# A helical minibinder against TsaE

The starting design was a 75-residue helical minibinder that the model could not place confidently on its target, the tRNA threonylcarbamoyladenosine biosynthesis protein TsaE from the Bacteroidota/Chlorobiota group. All structures and binding effects described here were computed, not measured, and may be mistaken.

Target: MDTLRTHSETETIQAGRQFALQLKPGDIVACYGELGSGKTRFIKGICEALGVREHVASPTFTIMNVYSAGSTPVYHFDLYRIASYSELDELGFEEYALDDGICLIEWAEKADEVLPRERYEVRFQLGASEQERELSISRLYGVAA

Starting design: SEEERRRRERERLVAEVREQARAQGLSRAEIPQARFLFRRMFIPLRDGDVEQYELARDGSNPRLRELAERVLREL

Predicted starting complex, target first:
């Protein structure tokens, strides 16, 4: 688990750019944190490093946007409006989470019971000052063969 | 049951959208987006969702605008 401290939105975007260097097709990045804690800025940095040219904004209403990172799709979810696992099932959420694209999820606690075990978790907390954020990054692994 | 019938109809419509998107030569990213937005149309509306569709129809995001136009026609 790595802990990062950022002191501006620009630094949070840069943290996302650096984090993206380890991402591979099929990876899932589950983001947890309050409104305004930096999730979307971090995801913007990830998308920039992956070569996404589309406008990156949280898809709060549409629930998911798909971007192109070369030949790899990037599935950007915002699950804030999701009220139940039944809604995730009706959207076919697992189809995207199990795909060989890269899945970036805001409000990932809404999908905890259906997310694959093998994933990154990024937890965002407010820091000591108004602009400071603390990011805790973990890699979860599946069961060893 | 009525829920099973609706689910099967929804799945059939999604499959048709996927086939049409492929026939039109949409990219790998464009096909999943179209399919997801179509399913999003069938999630129950909540307080304020109609206003959000109206705002999206008038906004600059073409995929969200297309979804919003379809939802408003179905209301």
């Amino acid at each position: 688990m790595d802990t990062l401290r950022t002191h501006s939105e620009t630094e949070t975007i840069q943290a996302g750019r650096q984090f993206a260097l380890q991402l591979k097709p099929g990876d899932i990045v589950a983001c947890y944190g309050e409104l305004g804690s930096g999730k979307t800025r971090f995801i913007k940095g990830i998308c920039e490093a992956l070569g996404v040219r589309e406008h990156v904004a949280s898809p709060t209403f549409t629930i998911m946007n798909v971007y192109s990172a070369g030949s790899t799709p990037v599935y950007h979810f915002d699950l804030y409006r999701i009220a139940s696992y039944s809604e995730l099932d009706e959207l076919g959420f697992e189809e995207y989470a199990l795909d060989d694209g890269i899945c970036l999820i805001e409000w990932a606690e809404k999908a905890d019971e259906v997310l694959p075990r093998e994933r990154y978790e990024v937890r965002f907390q407010l820091g000591a000052s108004e602009q400071e954020r603390e990011l805790s990054i973990s890699r979860l692994y599946g069961v060893a063969a | 049951s009525e829920e099973e019938r609706r689910r099967r109809e929804r799945e059939r419509l999604v499959a048709e959208v996927r086939e049409q998107a492929r026939a039109q030569g949409l990219s790998r990213a464009e096909i999943p987006q179209a399919r997801f937005l179509f399913r999003r149309m069938f999630i129950p509306l909540r307080d304020g969702d109609v206003e959000q569709y109206e705002l999206a129809r008038d906004g600059s995001n073409p995929r969200l605008r297309e979804l919003a136009e379809r939802v408003l026609r179905e209301l």

Each trial was compared with the parent sequence, the best design up to that point. Residues belong to the binder unless identified as the target's.

## Helices 2 and 3 and the loop between them

Trial 1 made the swaps Phe42→Tyr + Tyr53→Phe, adding a hydroxyl in helix 2 and removing one in helix 3. With the parent sequence unplaced, no old residue had known contacts. The result was a poorer predicted binder, also unplaced.

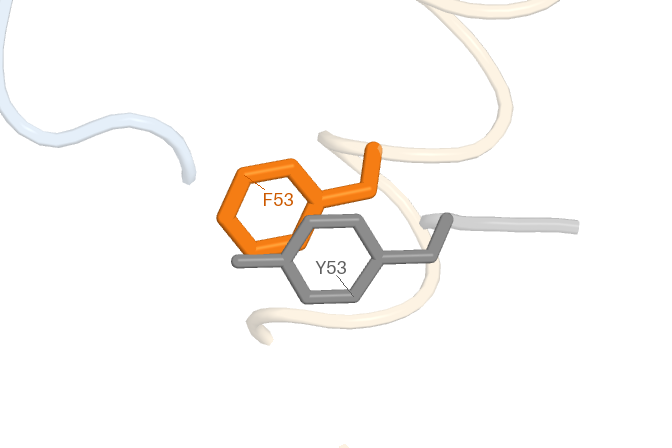
Tyr53→Phe, with the old binder laid onto the new pose and no target residue near enough to draw; close-ups show old side chains in gray, new ones in orange and target residues in blue. Dashes in these pictures mark polar contacts in a single prediction; the text goes by what most predictions agree on, which may be fewer bonds.

Trial 2, Pro44→Glu + Asp49→Pro, removed a proline from helix 2 and put one in the following loop. By the model, binding became less likely, and no reliable pose emerged to explain why.

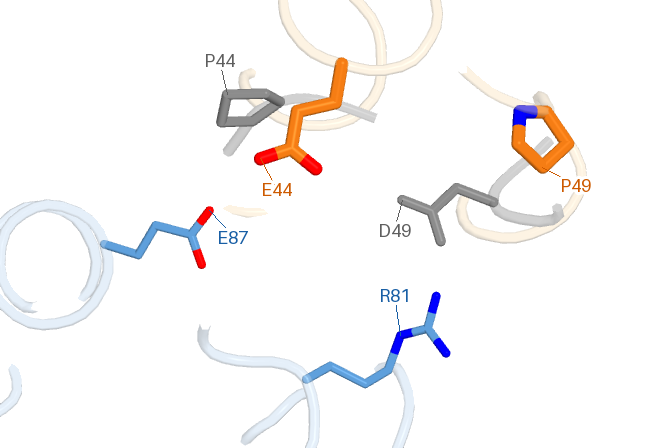
Pro44→Glu + Asp49→Pro, with target Arg81 and Glu87.

Trial 3, Phe36→Leu + Ile43→Glu, shrank one hydrophobic side chain of helix 2 and replaced another with an acid. The variant was a poorer predicted binder. Its placement stayed uncertain, though losing nonpolar surface may have hurt.

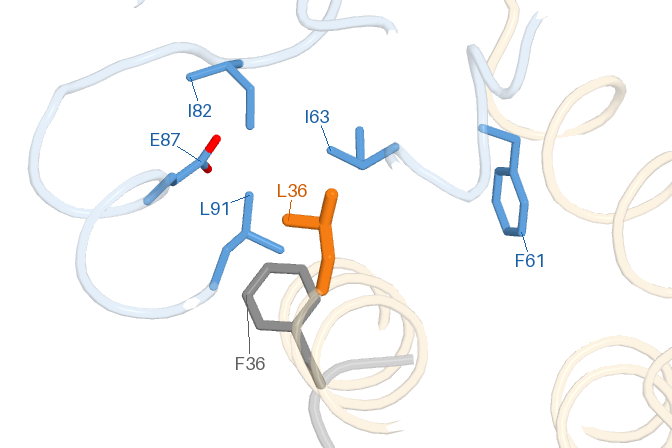
Phe36→Leu, with the old binder laid onto the new pose, beside target Phe61, Ile63 and Leu91.

Trial 4, Arg39→Phe + Tyr53→Ile, put hydrophobic residues into both helices. The model judged this design less likely to bind and found no convincing position for it.

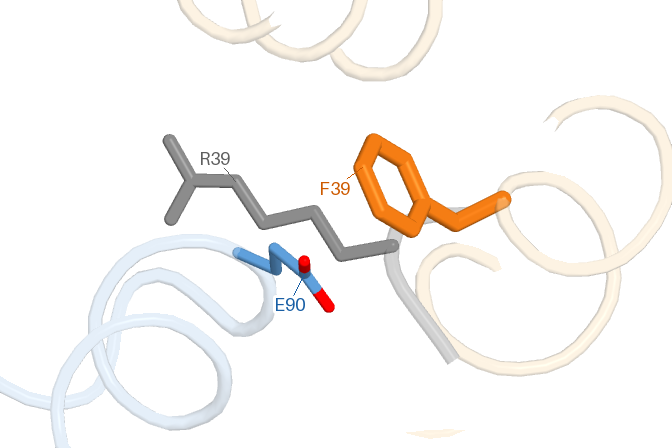
Arg39→Phe, with the old binder laid onto the new pose, beside target Glu90.

Trial 5, Leu37→Phe + Arg40→Gln, added a ring to helix 2 and removed a positive charge. It gave a poorer predicted binder, with no dependable contacts to interpret.

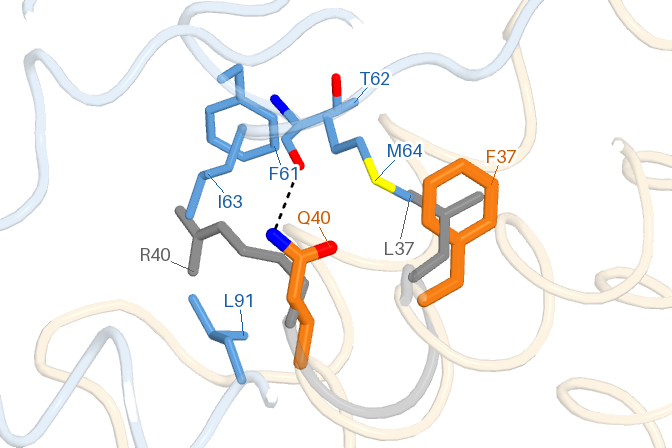
Leu37→Phe + Arg40→Gln, with target Phe61, Thr62, Ile63, Met64 and Leu91.

## Helix 2 and the target's strands

Trial 6, Pro32→Glu + Gly59→Ser, replaced two residues that often interrupt helices, one in helix 2 and one in helix 3. The design was far more likely to bind, by the model, and became the parent sequence. It now had a confident pose, in which Glu32 packed against target Tyr75 and Tyr96 despite the like charge of target Glu95 nearby. Ser59 made no lasting contact. Glutamate may have helped by supplying both packing and the backbone NH that proline lacks, but the swaps were not tested separately.

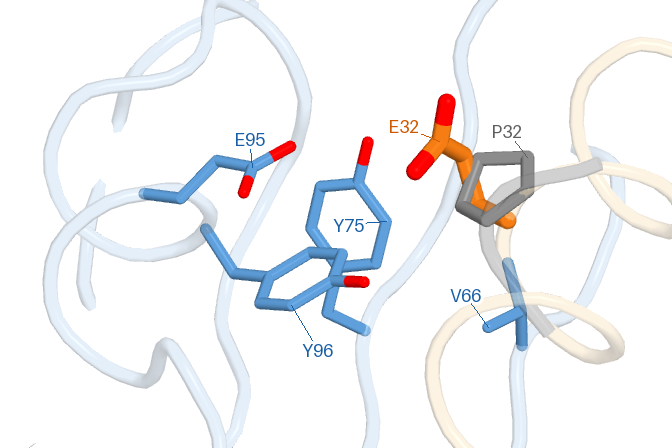
Pro32→Glu, with target Val66, Tyr75, Glu95 and Tyr96.

Trial 7 combined Ala29→Ser + Phe36→Ala. Ala29 had rested on target Val66 and Ser68, and Phe36 on a hydrophobic patch of target Ile63, Met64, Phe77, Leu91 and Tyr96. This was a much poorer predicted binder. Ser29 gained a hydrogen bond to target Ser68, but Ala36 only grazed target Met64. A methyl group probably could not fill the space left by the ring.

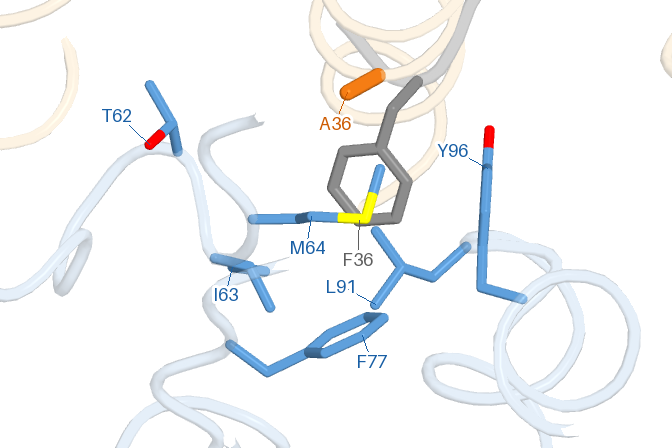
Phe36→Ala, with target Ile63, Met64, Phe77, Leu91 and Tyr96.

Trial 8 was Gln33→Val + Leu45→Asn. Gln33 had hydrogen-bonded to the backbone of target Met64 and Val66, while Leu45 had packed against target Ile63, Ile82 and Glu87. Binding became far less likely in the model, and the pose was no longer reliable. Valine's side chain cannot hydrogen-bond to a strand, and asparagine is poorly suited to nonpolar packing, so either swap could have been responsible.

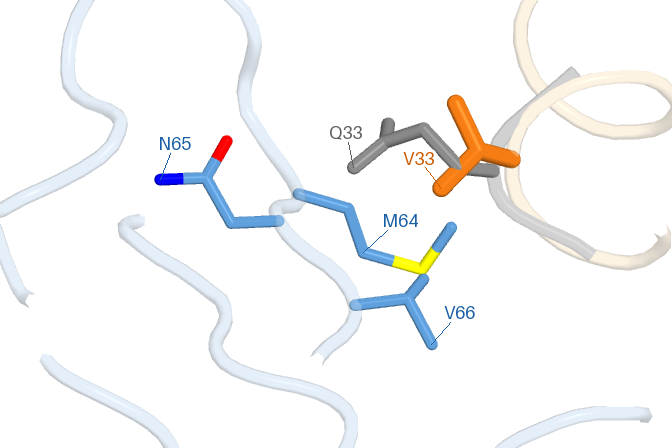
Gln33→Val, with target Met64, Asn65 and Val66.

## Around the target's Leu91, Glu95 and Phe61

In trial 9, Arg39→Lys + Leu55→Gln, the old arginine had touched target Leu91 and formed a salt bridge with target Glu95. The leucine had lain against target Phe61. The variant was a much poorer predicted binder. Lys39 kept both contacts, whereas Gln55 had no steady partner. Losing a hydrophobic residue in helix 3 was a plausible cause, though not an isolated one.

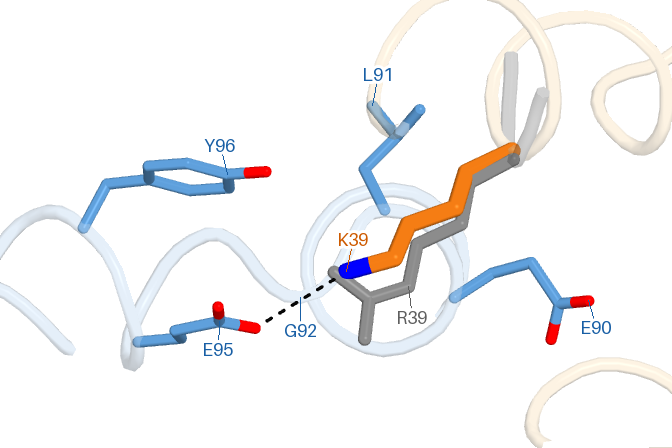
Arg39→Lys, with target Leu91 and Glu95.

Trial 10, Arg39→Ser + Gln52→Glu, changed the same arginine and a helix 3 glutamine with no consistent target contact. It produced a better predicted binder, and both swaps were carried forward. Ser39 still touched target Leu91 but gave up the salt bridge, which was apparently dispensable. Glu52 packed against target Phe61, while Leu55 lost its contact there. Elsewhere, Glu32 gained a hydrogen bond to target Tyr96, and Arg35 one to the backbone of target Leu91. The smaller serine may have let its neighbors settle closer.

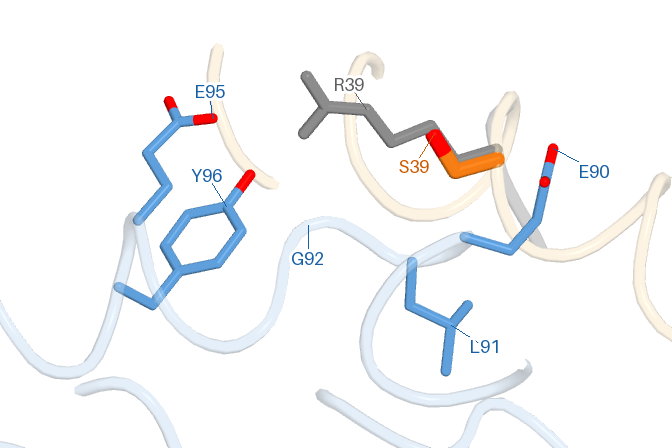
Arg39→Ser, with target Leu91, Glu95 and Tyr96.

Trial 11 paired Leu37→Asn + Glu54→Asp. Leu37 had packed on target Thr62, and Glu54 had no regular partner. By the model, this design was less likely to bind. Neither new residue held a target contact. Both favor helices less than the residues they replaced, which may have loosened the binder.

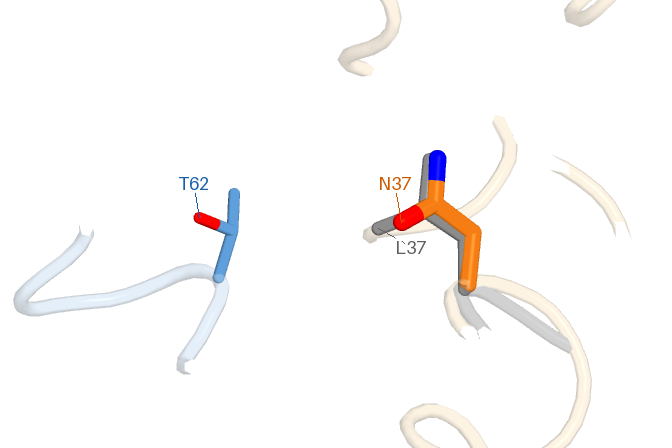
Leu37→Asn, with target Thr62.

Trial 12 was Arg35→Phe + Leu64→Gln. Arg35 had formed a salt bridge with target Glu95 and hydrogen bonds to target Tyr96 and the Leu91 backbone. Leu64, in helix 4, had touched target Thr62. A much poorer predicted binder resulted. Gln64 reached target Phe61 as well as Thr62, but Phe35 made no stable contact. The likelier cause was the loss of arginine's polar network, which a phenyl ring cannot reproduce.

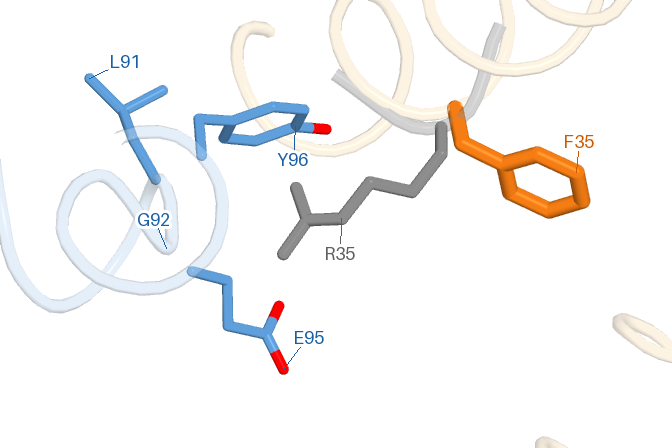
Arg35→Phe, with target Leu91, Glu95 and Tyr96.

## Both ends of helix 2 and its center

Trial 13, Ala29→Ser + Arg46→Tyr, altered opposite ends of helix 2. Ala29 had packed on target Val66. Arg46 had formed a salt bridge with target Glu87 and a hydrogen bond to the backbone of target Arg81, despite their like charges. The model made binding far less likely. Ser29 kept its packing and again bonded to target Ser68, while Tyr46 merely brushed target Ile63 and Arg81. Losing the salt bridge probably mattered, although Ser29 was present in two large setbacks and could not be cleared.

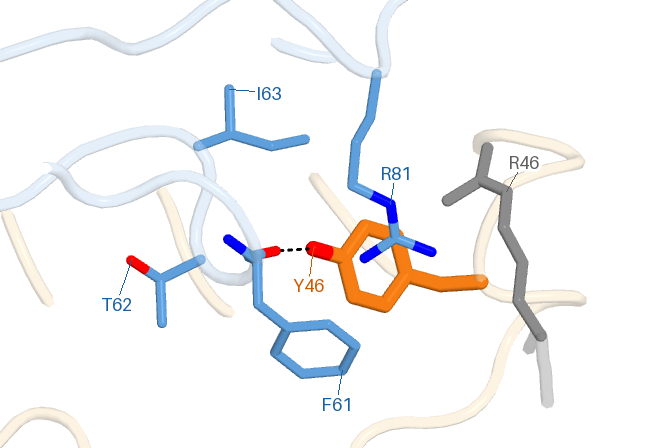
Arg46→Tyr, with the old binder laid onto the new pose, beside target Ile63 and Arg81.

Trial 14, Phe36→Arg + Tyr53→Arg, replaced the ring on the target's hydrophobic patch and another that lay against target Phe61. The design was a far poorer predicted binder and could not be placed with confidence. Charged groups were probably costly on these nonpolar surfaces.

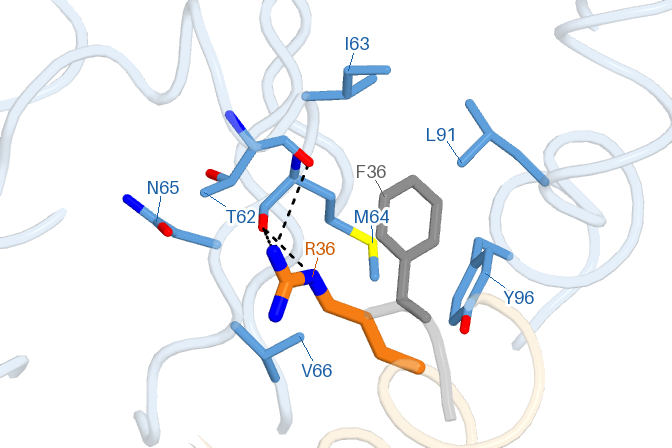
Phe36→Arg, with target Ile63, Met64, Leu91 and Tyr96.

Trial 15 made the swaps Arg18→Tyr + Glu32→Pro. Arg18, in helix 1, had formed a salt bridge with target Glu95. Glu32 had packed against target Tyr75 and Tyr96 and hydrogen-bonded to the latter. The variant was far less likely to bind, by the model, and lacked a reliable pose, as had every design with Pro32. That pattern suggested proline was unsuitable here, though the Arg18 charge was removed too.

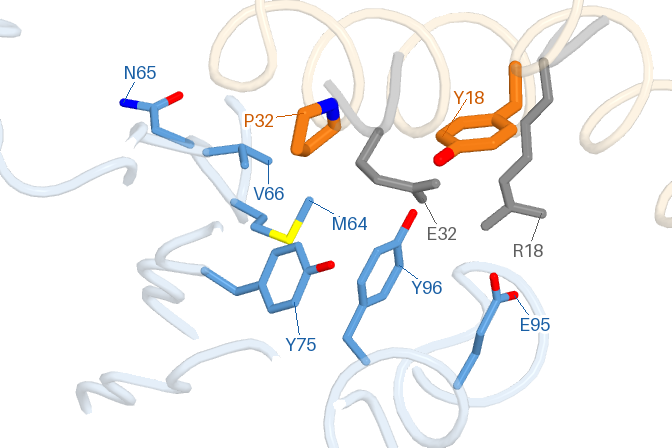
Arg18→Tyr + Glu32→Pro, with the variant laid onto the earlier pose, beside target Tyr75, Glu95 and Tyr96.

## Near the target's Glu90 and Phe61–Ile63 loop

Trial 16, Arg10→Tyr + Phe42→Trp, changed two residues that packed on target Glu90, with Arg10 also forming a salt bridge. The variant was a better predicted binder and became the parent sequence. Tyr10 hydrogen-bonded to the backbone of target Glu90, while Trp42 had no persistent target contact. Arg46 now paired with that glutamate, and the Glu32 backbone gained a hydrogen bond to target Tyr96. This rearrangement may have explained the gain, but neither swap could be credited alone.

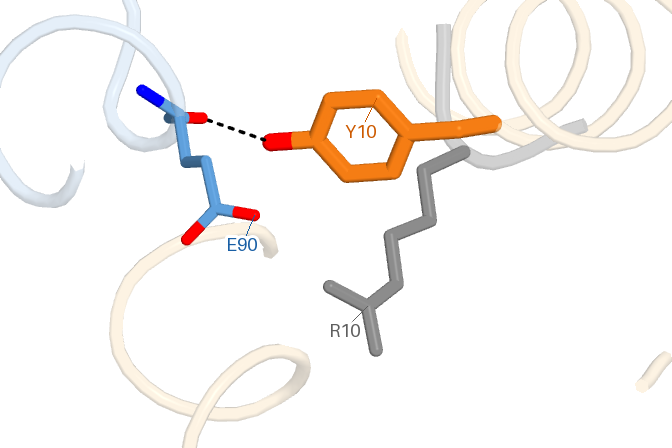
Arg10→Tyr, with target Glu90.

Trial 17 was Glu11→Leu + Arg40→Gln. Glu11 had no steady partner. Arg40 had hydrogen-bonded to the backbone of target Phe61 and packed on target Ile63 and Leu91, close to the like charge of target Arg81. Binding was far less likely according to the model, and the pose became uncertain. Relieving that repulsion apparently did not make up for what was lost.

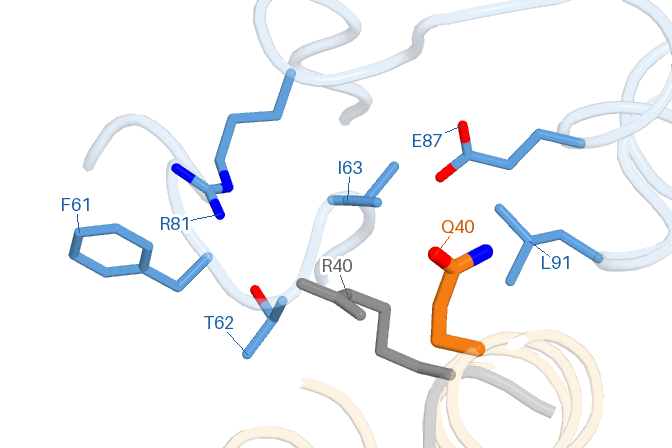
Arg40→Gln, with the variant laid onto the earlier pose, beside target Phe61, Ile63, Arg81 and Leu91.

Trial 18, Arg40→Gln + Ser60→Leu, changed the same arginine along with a loop serine that had only skimmed target Thr62. This was a much poorer predicted binder. Gln40 packed on target Thr62 and bonded to its backbone, keeping none of arginine's contacts, and Leu60 found no lasting partner. All three designs with Gln40 fell behind, each with a different companion swap, which suggested that arginine's reach mattered.

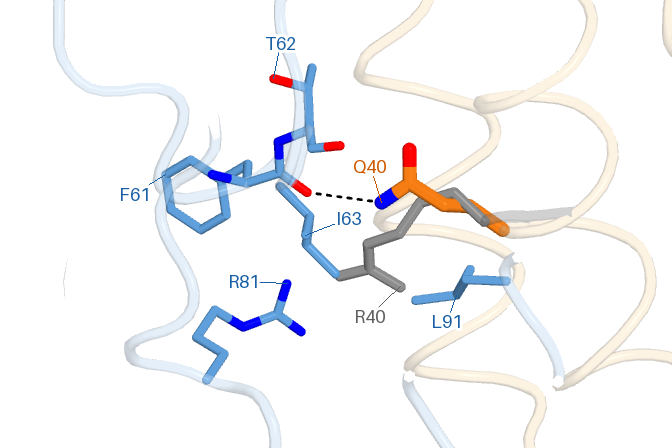
Arg40→Gln, with target Phe61, Thr62, Ile63 and Leu91.

## What the target wants from a binder

The best design came from trial 16 and carried Arg10→Tyr + Pro32→Glu + Arg39→Ser + Phe42→Trp + Gln52→Glu + Gly59→Ser. It was a far better predicted binder than the start, with a confident interface.

Final design: SEEERRRREYERLVAEVREQARAQGLSRAEIEQARFLFSRMWIPLRDGDVEEYELARDSSNPRLRELAERVLREL

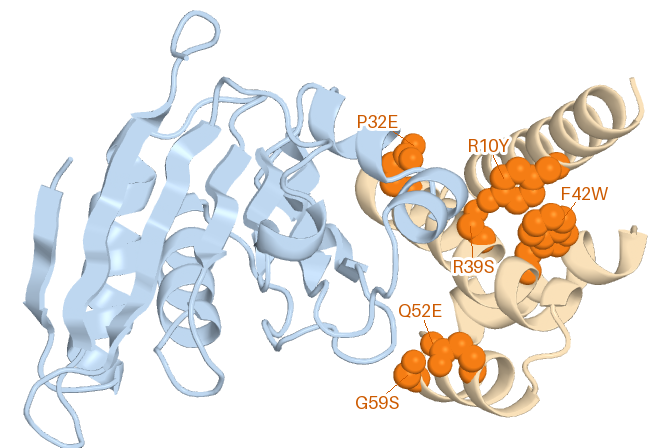
The whole final complex, with the target in pale blue, the binder in pale orange and side chains that differ from the start as orange spheres.

The predictions favored an interface carried by helix 2, centered on a large hydrophobic ring, Phe36, against target Ile63, Met64, Phe77, Leu91 and Tyr96. Small Ser39 and nonpolar Ile43 also met target Leu91, and Ala29 and Leu55 covered target Val66 and Phe61.

Around that center, the model favored long polar side chains: Glu32 against the target's two tyrosines, and Gln33, Arg35 and Arg40 bonding to exposed target backbone, as Tyr10 also did. Charges at the rim complemented the target, with Arg18 and Arg35 meeting its Glu95, Arg28 its Asp99 and Asp100, Arg46 its Glu90, and Glu52 its Arg81.

Since swaps came in pairs, each preference remained an inference. The predictions argued against proline at binder position 32, a small or charged residue at 36, valine at 33, glutamine at 40 or 55, and aromatic rings in place of Arg35 or Arg46.